A binder for this site had to satisfy three kinds of chemistry at once. The target, a bacterial DUF2513 domain-containing protein, offered greasy side chains, small hydroxyl-bearing ones and charges of both signs, all close together, largely on helices. The binder was a nanobody, which had to match each patch with its three CDR loops. Every structure and every binding effect described here was computed, not measured; plausible as they are, they remain predictions.

Target sequence: MKRDMELIRKLLFAMEDNPCQLAIDGYDKEVVKYHALLLIEGGLLDGKVSNTLENTSAVPSNIHVNRLTWDGHEFLDNIRRDEIWNTIKSEFKGASISTIFSIGKELAEGFAKKKLRSIIGE

Starting nanobody: QVQLVESGGGLVQAGGSLRLSCAASGSDFIVVKMGWYRQAPGKERELVAAINIVGVIEYADSVKGRFTISRDNAKNTVYLQMNSLKPEDTAVYYCNFGVLLERGGRVRRYDYWGKGTPVTVSS

Predicted starting complex, target first:
Amino acid sequence: MKRDMELIRKLLFAMEDNPCQLAIDGYDKEVVKYHALLLIEGGLLDGKVSNTLENTSAVPSNIHVNRLTWDGHEFLDNIRRDEIWNTIKSEFKGASISTIFSIGKELAEGFAKKKLRSIIGE
Amino acid sequence: QVQLVESGGGLVQAGGSLRLSCAASGSDFIVVKMGWYRQAPGKERELVAAINIVGVIEYADSVKGRFTISRDNAKNTVYLQMNSLKPEDTAVYYCNFGVLLERGGRVRRYDYWGKGTPVTVSS
Repeated sequence: MKRDMELIRKLLFAMEDNPCQLAIDGYDKEVVKYHALLLIEGGLLDGKVSNTLENTSAVPSNIHVNRLTWDGHEFLDNIRRDEIWNTIKSEFKGASISTIFSIGKELAEGFAKKKLRSIIGE
Repeated sequence: QVQLVESGGGLVQAGGSLRLSCAASGSDFIVVKMGWYRQAPGKERELVAAINIVGVIEYADSVKGRFTISRDNAKNTVYLQMNSLKPEDTAVYYCNFGVLLERGGRVRRYDYWGKGTPVTVSS
């Protein structure tokens, strides 16, 4: 199953708002569960995953998200800014969730320095 | 891991020019910052020039207008064009790369340094 970057961003926003409901309009439940699993494994969501004995797929039988982690909140705050999110999508699309999280921090730091230089005239 | 190879130093007369280069080699890393530092005998290591992940460039005040940092992201290489050199620019020049790299299952920021390349500017 291919990773959908727009779904990753939407899922993080949804879990900030209401973690009890693991559903995103326009996406199949299995696709949403797969992306929630990626975010749990990446340390951005806190949650629990379980499988029935008959399940042989990479998508878990059951998944429950408790909340965003501290790192999840930090990442979401960074990607609220379109300039950061668009850079991640265009330049770092294939990187792991852990790598994308670290990139978000570096970009936030870099753009903050750029803004400061603009304000003080360099 | 990441290895840095510097080149381009040497002896030059005042008013002359040198071009330093530094290439990072290795696998599975992402460069987030490139820069040059220098250390003269008896002095602390100081920033000369740096460029960050979004292309913001910093220069030490003492080199502004004379030195130009540039990069080639495809080759993971940083350059320092040093023009109008002065005896005060005599130092060992070190390249610095900030990278993201996975160790022990976690992605972390690491800083790597070159061995240094001596630059001597004679009057």

Residues are numbered sequentially along each chain shown. On the target, Phe92, Ile103, Leu107 and Phe111 supplied hydrophobic surface, Ser96, Ser98, Thr99 and Ser102 supplied hydroxyls, Glu106 was acidic, and Lys113, Lys114 and Arg117 were basic. In the starting model, binder Ile30 and Val32 (CDR1) lay against Phe92 and Glu106. From CDR2, Ile53, Val54 and Val56 covered the stretch from Glu106 to Arg117. From CDR3, Leu100 and Val107 met the Ser/Thr region, while Arg109 formed a salt bridge with Glu106. This nanobody was the first incumbent.

### Variant 1: V32I, I53F, I57T, E58Q

In the incumbent, Val32 rested on target Glu106 and Ile53 on Glu106 and Leu107. The backbone of Ile57 hydrogen-bonded to Arg117, which Glu58 grazed. With all four mutations, predicted binding was sharply reduced, and the incumbent stayed. The model gave no reliable placement, so no new contacts could be read. Losing the negative charge of Glu58 near Arg117 may have contributed.

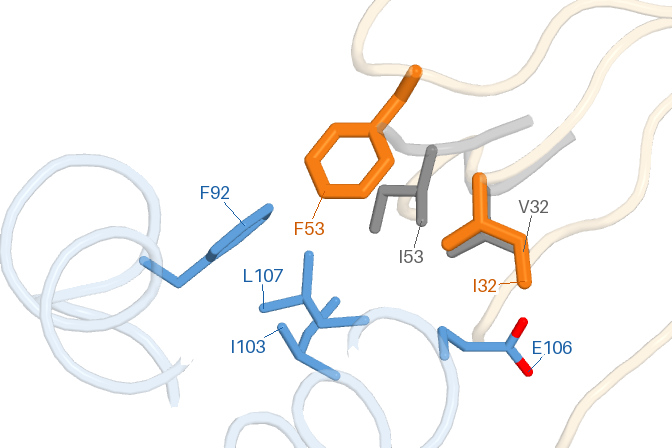
I53F and V32I laid onto the earlier pose, near target Phe92, Ile103, Glu106 and Leu107; old side chains are gray, new ones orange and target residues blue. Throughout, dashed lines are the polar contacts of just the one model drawn; only those that persist from model to model count as bonds in the text.

### Variant 2: I30V, V107L

Ile30 covered target Phe92, and Val107 sat against Ser98 and Thr99. Shortening the first and lengthening the second left predicted binding much reduced, so the incumbent was kept. Without a trustworthy pose, the contacts could not explain so large a loss; both mutations merely exchanged one aliphatic side chain for another.

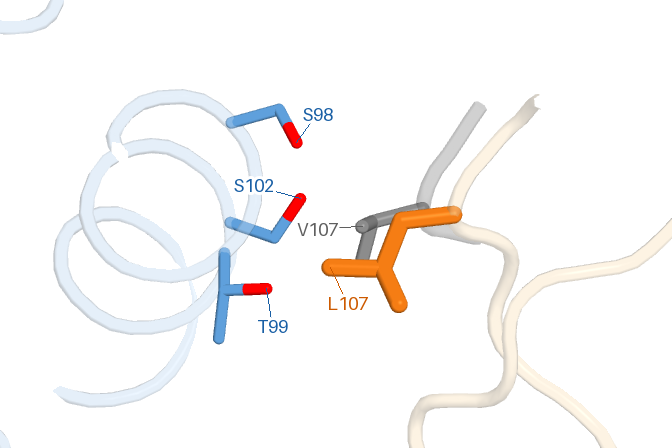
V107L beside target Ser98, Thr99 and Ser102.

### Variant 3: V56A, R109N

Val56 packed against target Lys114 and Arg117, and Arg109 held its salt bridge with Glu106. The double mutation was predicted to bind far less well, and the incumbent stood. The interface could not be modelled with confidence, but neutral Asn cannot replace the charge of Arg opposite Glu106, a likely part of the cost.

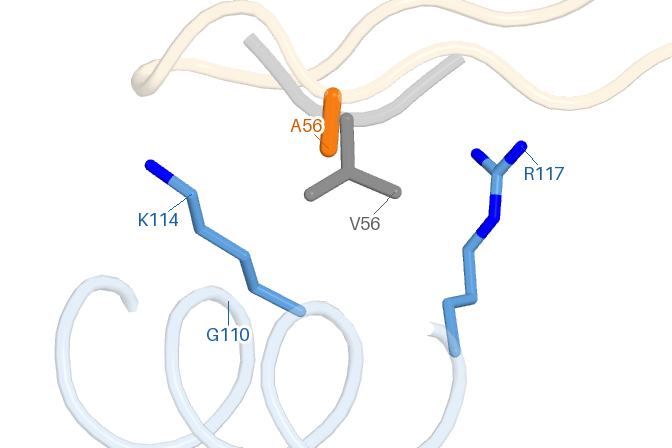
V56A laid onto the earlier pose, near target Gly110, Lys114 and Arg117.

### Variant 4: N52S, V107I

Asn52 only brushed target Gly110 and Lys113, whereas Val107 made fuller contact with Ser98 and Thr99. Predicted binding fell steeply, and the incumbent remained. Both mutations look mild on paper; no dependable pose emerged, and nothing in the contacts accounted for the drop.

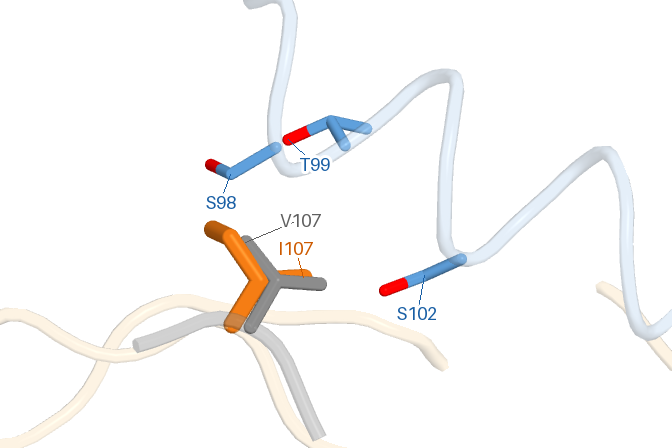
V107I beside target Ser98, Thr99 and Ser102.

### Variant 5: V32A, N52A, V56M, L100G

Three of these residues made real contact: Val32 with target Glu106, Val56 with Lys114 and Arg117, and Leu100 with Ser102, Ile103 and Glu106. Asn52 only skimmed Gly110 and Lys113. A large reduction in predicted binding followed, and the incumbent was retained. Again the placement was unreliable. L100G erased a whole hydrophobic side chain, which plausibly hurt, though the four effects cannot be separated.

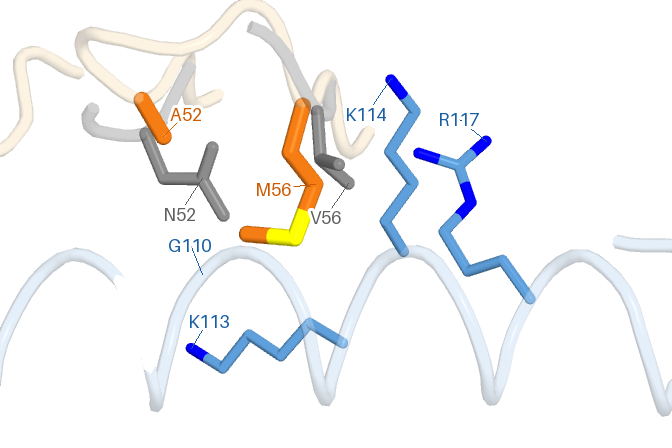
V56M and N52A laid onto the earlier pose, near target Gly110, Lys113, Lys114 and Arg117.

### Variant 6: I53R, I57S

Ile53 packed on target Glu106 and Leu107; Ile57 contributed its backbone hydrogen bond to Arg117. Predicted binding was improved, and this variant became the incumbent. Arg53 now formed a salt bridge with Glu91 and lay against Phe92, while Ser57 had no steady contact. Val56 moved from Lys114 and Arg117 to Gly110 and Phe111. The new pairing of opposite charges probably helped, though I57S was not tested alone.

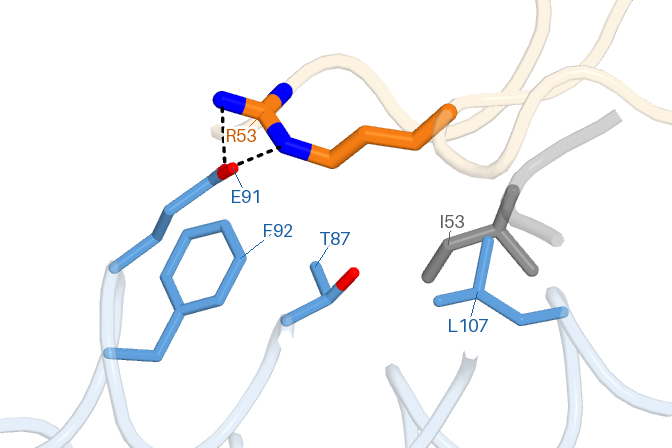
I53R, with the old binder laid onto the new pose, near target Thr87, Glu91, Phe92 and Leu107.

### Variant 7: G104R, V107T

In the new incumbent, Gly104 touched nothing steadily and Val107 packed on target Thr99. Predicted binding improved again, and both mutations were carried forward. Arg104 still made no steady contact. Thr107, however, hydrogen-bonded with Ser98 and Thr99 and also packed on Ser102, while binder Glu102 gained hydrogen bonds to Ser96 and Thr99. A hydroxyl among hydroxyls is the likeliest reason, although G104R came with it.

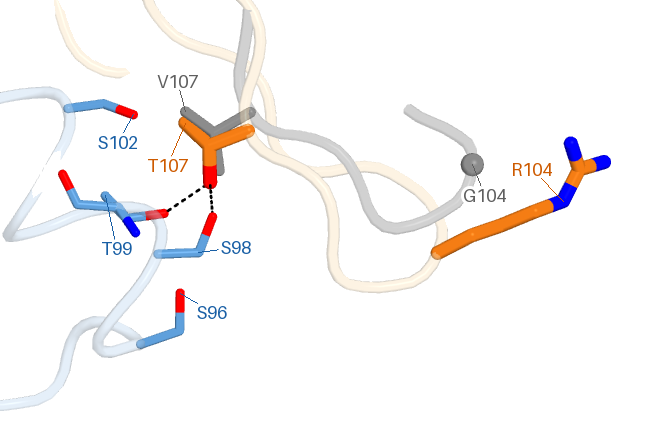
V107T and G104R near target Ser96, Ser98, Thr99 and Ser102.

### Variant 8: S57D, G105D, R106Q, R109I

Ser57 lightly touched target Arg117, Gly105 and Arg106 lightly touched Ser98, and Arg109 was salt-bridged to Glu106. Together the mutations sharply reduced predicted binding, leaving the incumbent in place. No firm pose was obtained. Ile cannot form a salt bridge, so R109I is a reasonable suspect but not an isolated cause.

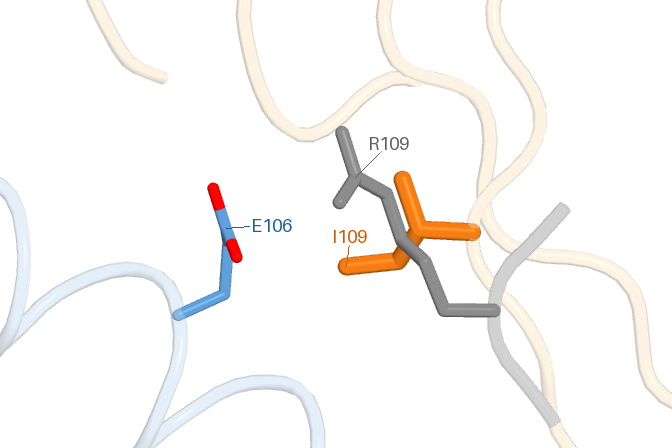
R109I beside target Glu106.

### Variant 9: K33S, R53I, E58D, D111G

Lys33 lay close to target Lys113, a like charge. Arg53 engaged Glu91 and Phe92, Glu58 bridged Lys113 and Arg117, and Asp111 touched nothing steadily. Predicted binding was improved, and all four mutations entered the incumbent. Ile53 returned to Glu106 and Leu107, Asp58 kept both salt bridges, and Val56 regained Arg117 and added Lys113. Neither Ser33 nor Gly111 made steady contact. Relief of the Lys33–Lys113 repulsion may have helped, but no single mutation can take the credit.

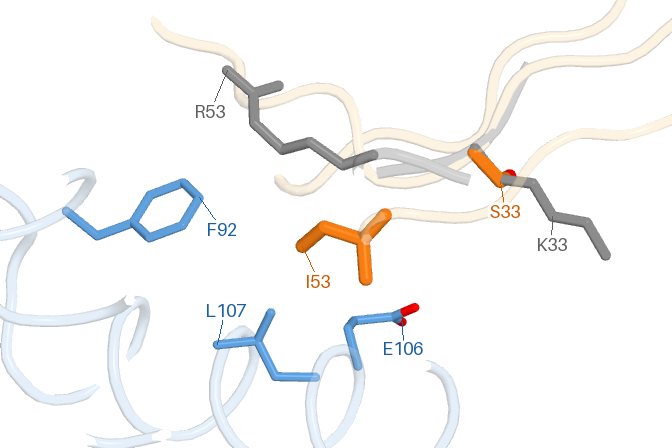
R53I and K33S, with the old binder laid onto the new pose, near target Phe92, Glu106 and Leu107.

### Variant 10: V32H, S57E, D58Y, R109S

Val32 packed on target Glu106, the Ser57 backbone hydrogen-bonded to Arg117, Asp58 bridged Lys113 and Arg117, and Arg109 bridged Glu106. This combination reduced predicted binding, so the incumbent held. His32 gained a hydrogen bond to Glu106, but Glu57, Tyr58 and Ser109 had no steady contacts. Loss of the salt bridges at 58 and 109 probably outweighed that gain.

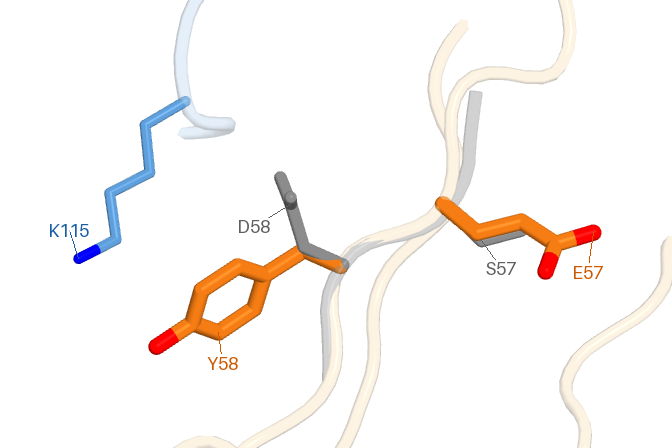
D58Y and S57E, with the old binder laid onto the new pose, near target Lys115.

### Variant 11: L100I, R109S

Leu100 packed on target Ser102 and Ile103, and Arg109 paired with Glu106. Predicted binding was greatly reduced, and the incumbent was unchanged. Ile100 kept only faint contacts, Ser109 had none that lasted, and the Thr107 backbone lost its hydrogen bond to Ser98. Ser carries no charge to answer Glu106, which likely accounts for some of the loss.

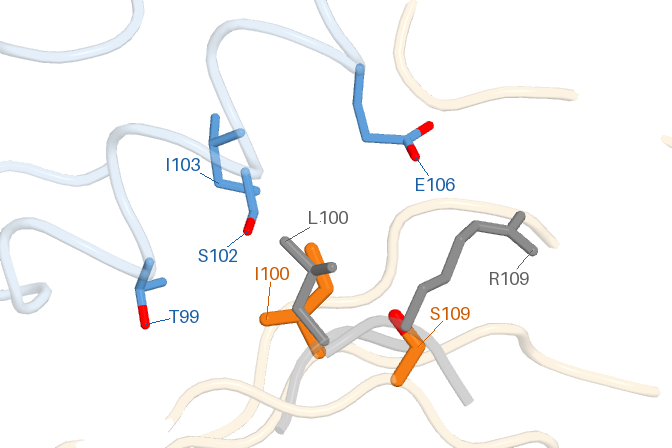
L100I and R109S near target Thr99, Ser102, Ile103 and Glu106.

### Variant 12: I30Y, I53V, G105D, R109L

Ile30 covered target Phe92, Ile53 met Glu106 and Leu107, Gly105 grazed Ser98, and Arg109 bridged Glu106. Predicted binding dropped markedly, and the incumbent survived. Tyr30 actually reached more of the target: Phe92, Ala95 and Thr99. But the whole pose shifted, Val56 left Lys114 and Arg117, and Leu109 packed on Ile119. Leu cannot pair with Glu106, a probable contributor.

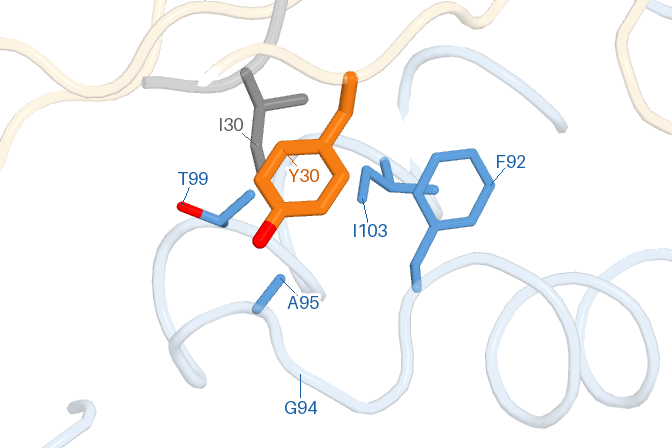
I30Y near target Phe92, Gly94, Ala95, Thr99 and Ile103.

### Variant 13: N52D, I53L, V56F, T107D

Asn52 brushed target Gly110 and Lys113; Ile53 packed on Glu106 and Leu107, and Val56 on Lys113, Lys114 and Arg117. Thr107 held its hydrogen bonds to Ser98 and Thr99. Predicted binding was reduced, and the incumbent stayed. Phe56 kept its neighbors and Leu53 found Phe92, Ile103 and Leu107. Asp107 retained only part of the hydrogen bonding, and Asp58 lost its bridge to Lys113. Those polar losses may explain the result.

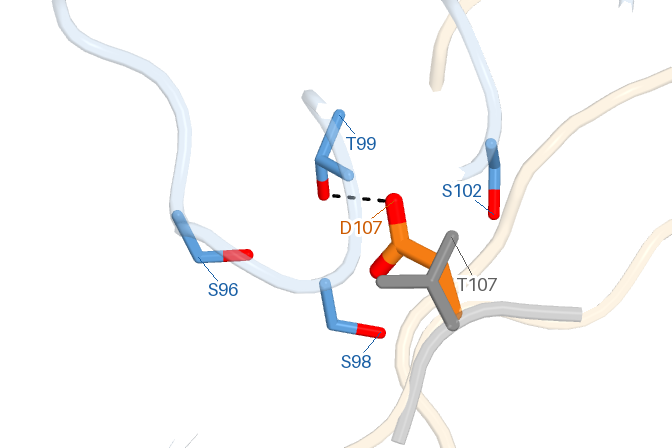
T107D near target Ser96, Ser98, Thr99 and Ser102.

### Variant 14: I30T, V31I, M34Q, Y110E

Of these four residues, only Ile30 had a steady contact, with target Phe92. Predicted binding was essentially unchanged, and the incumbent was kept. Thr30 still packed on Phe92 and added Ile103, Gln34 just reached Ile120, and the other two remained without steady contacts. Preserved contact with Phe92 fits the neutral result.

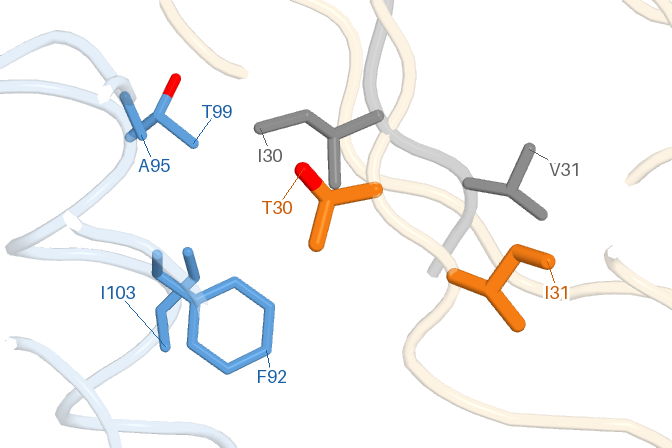
I30T and V31I near target Phe92, Ala95, Thr99 and Ile103.

### Variant 15: S57I, R108Y

Ser57 hydrogen-bonded to target Arg117 through its backbone, and Arg108 made no steady contact. The pair left predicted binding about where it was, and the incumbent was not replaced. Ile57 made the same backbone hydrogen bond, and Tyr108 stayed out of contact. Since the bond at 57 does not use the side chain, such tolerance is understandable.

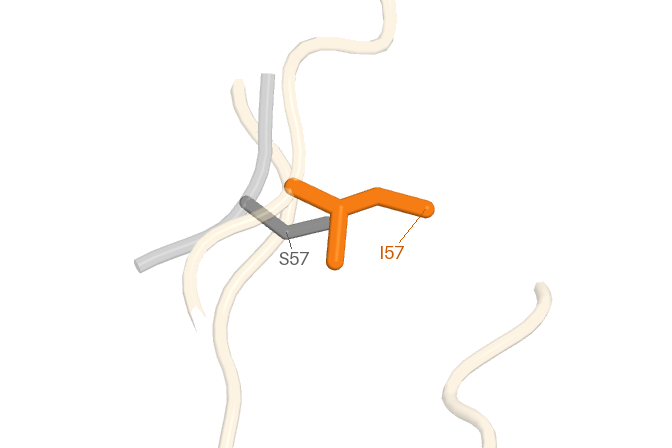
S57I, with no target residue close enough to be drawn.

### Variant 16: V54L, V56Y, S57D, E102S

Val54 packed on target Gly110 and Phe111, Val56 on Lys113, Lys114 and Arg117. The Ser57 backbone bonded to Arg117, and Glu102 to Ser96. Predicted binding was sharply reduced, so the incumbent stood. Leu54 added Leu107 and Asp57 a salt bridge with Arg117, but Tyr56 kept only Lys114, Ser102 switched to Thr99, and Asp58 lost its bridge to Arg117. The new Asp57 charge perhaps competed with Asp58 for Arg117.

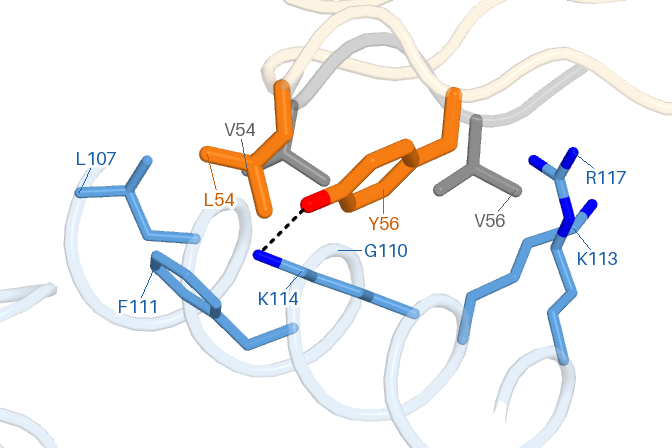
V56Y and V54L near target Leu107, Gly110, Phe111, Lys113, Lys114 and Arg117.

### The best design and its lessons

The best design was the incumbent set by Variant 9. It differed from the starting nanobody by K33S, I57S, E58D, G104R, V107T and D111G, and its predicted binding was far better, with an interface modelled at moderate confidence.

Final design: QVQLVESGGGLVQAGGSLRLSCAASGSDFIVVSMGWYRQAPGKERELVAAINIVGVSDYADSVKGRFTISRDNAKNTVYLQMNSLKPEDTAVYYCNFGVLLERRGRTRRYGYWGKGTPVTVSS

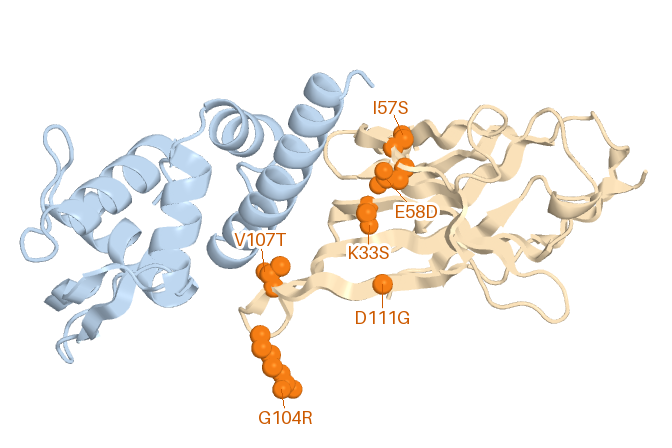
The whole final complex, target pale blue and binder pale orange, with side chains that differ from the start shown as orange spheres.

For this target, the predictions favor a binder that matches each patch in kind. Arg109 should stay: every variant that replaced it, with Asn, Ile, Ser or Leu, lost predicted binding, though always alongside other mutations. Position 58 wants an acid facing Lys113 and Arg117; Glu and Asp both served, while Gln and Tyr appeared only in weaker variants. Position 107 suits Thr, whose side chain can both pack and hydrogen-bond beside Ser98 and Thr99; Leu, Ile and Asp all came with losses.

Aliphatic side chains suit the hydrophobic contacts: Ile53, Val54, Val56 and Leu100. Arg53 was also workable through Glu91, but the best design has Ile there. Position 30 needs contact with Phe92, which Ile or Thr can give. Position 57 accepts Ser or Ile, since its backbone does the bonding; acids there appeared only in weaker variants. Val32 and Glu102 are best left alone, on thinner evidence.

What to avoid, with due doubt because mutations were grouped, is a neutral residue opposite Glu106, a positive charge beside Lys113, and extra bulk at position 56. New contacts alone are a poor guide: several variants gained some and still lost predicted binding.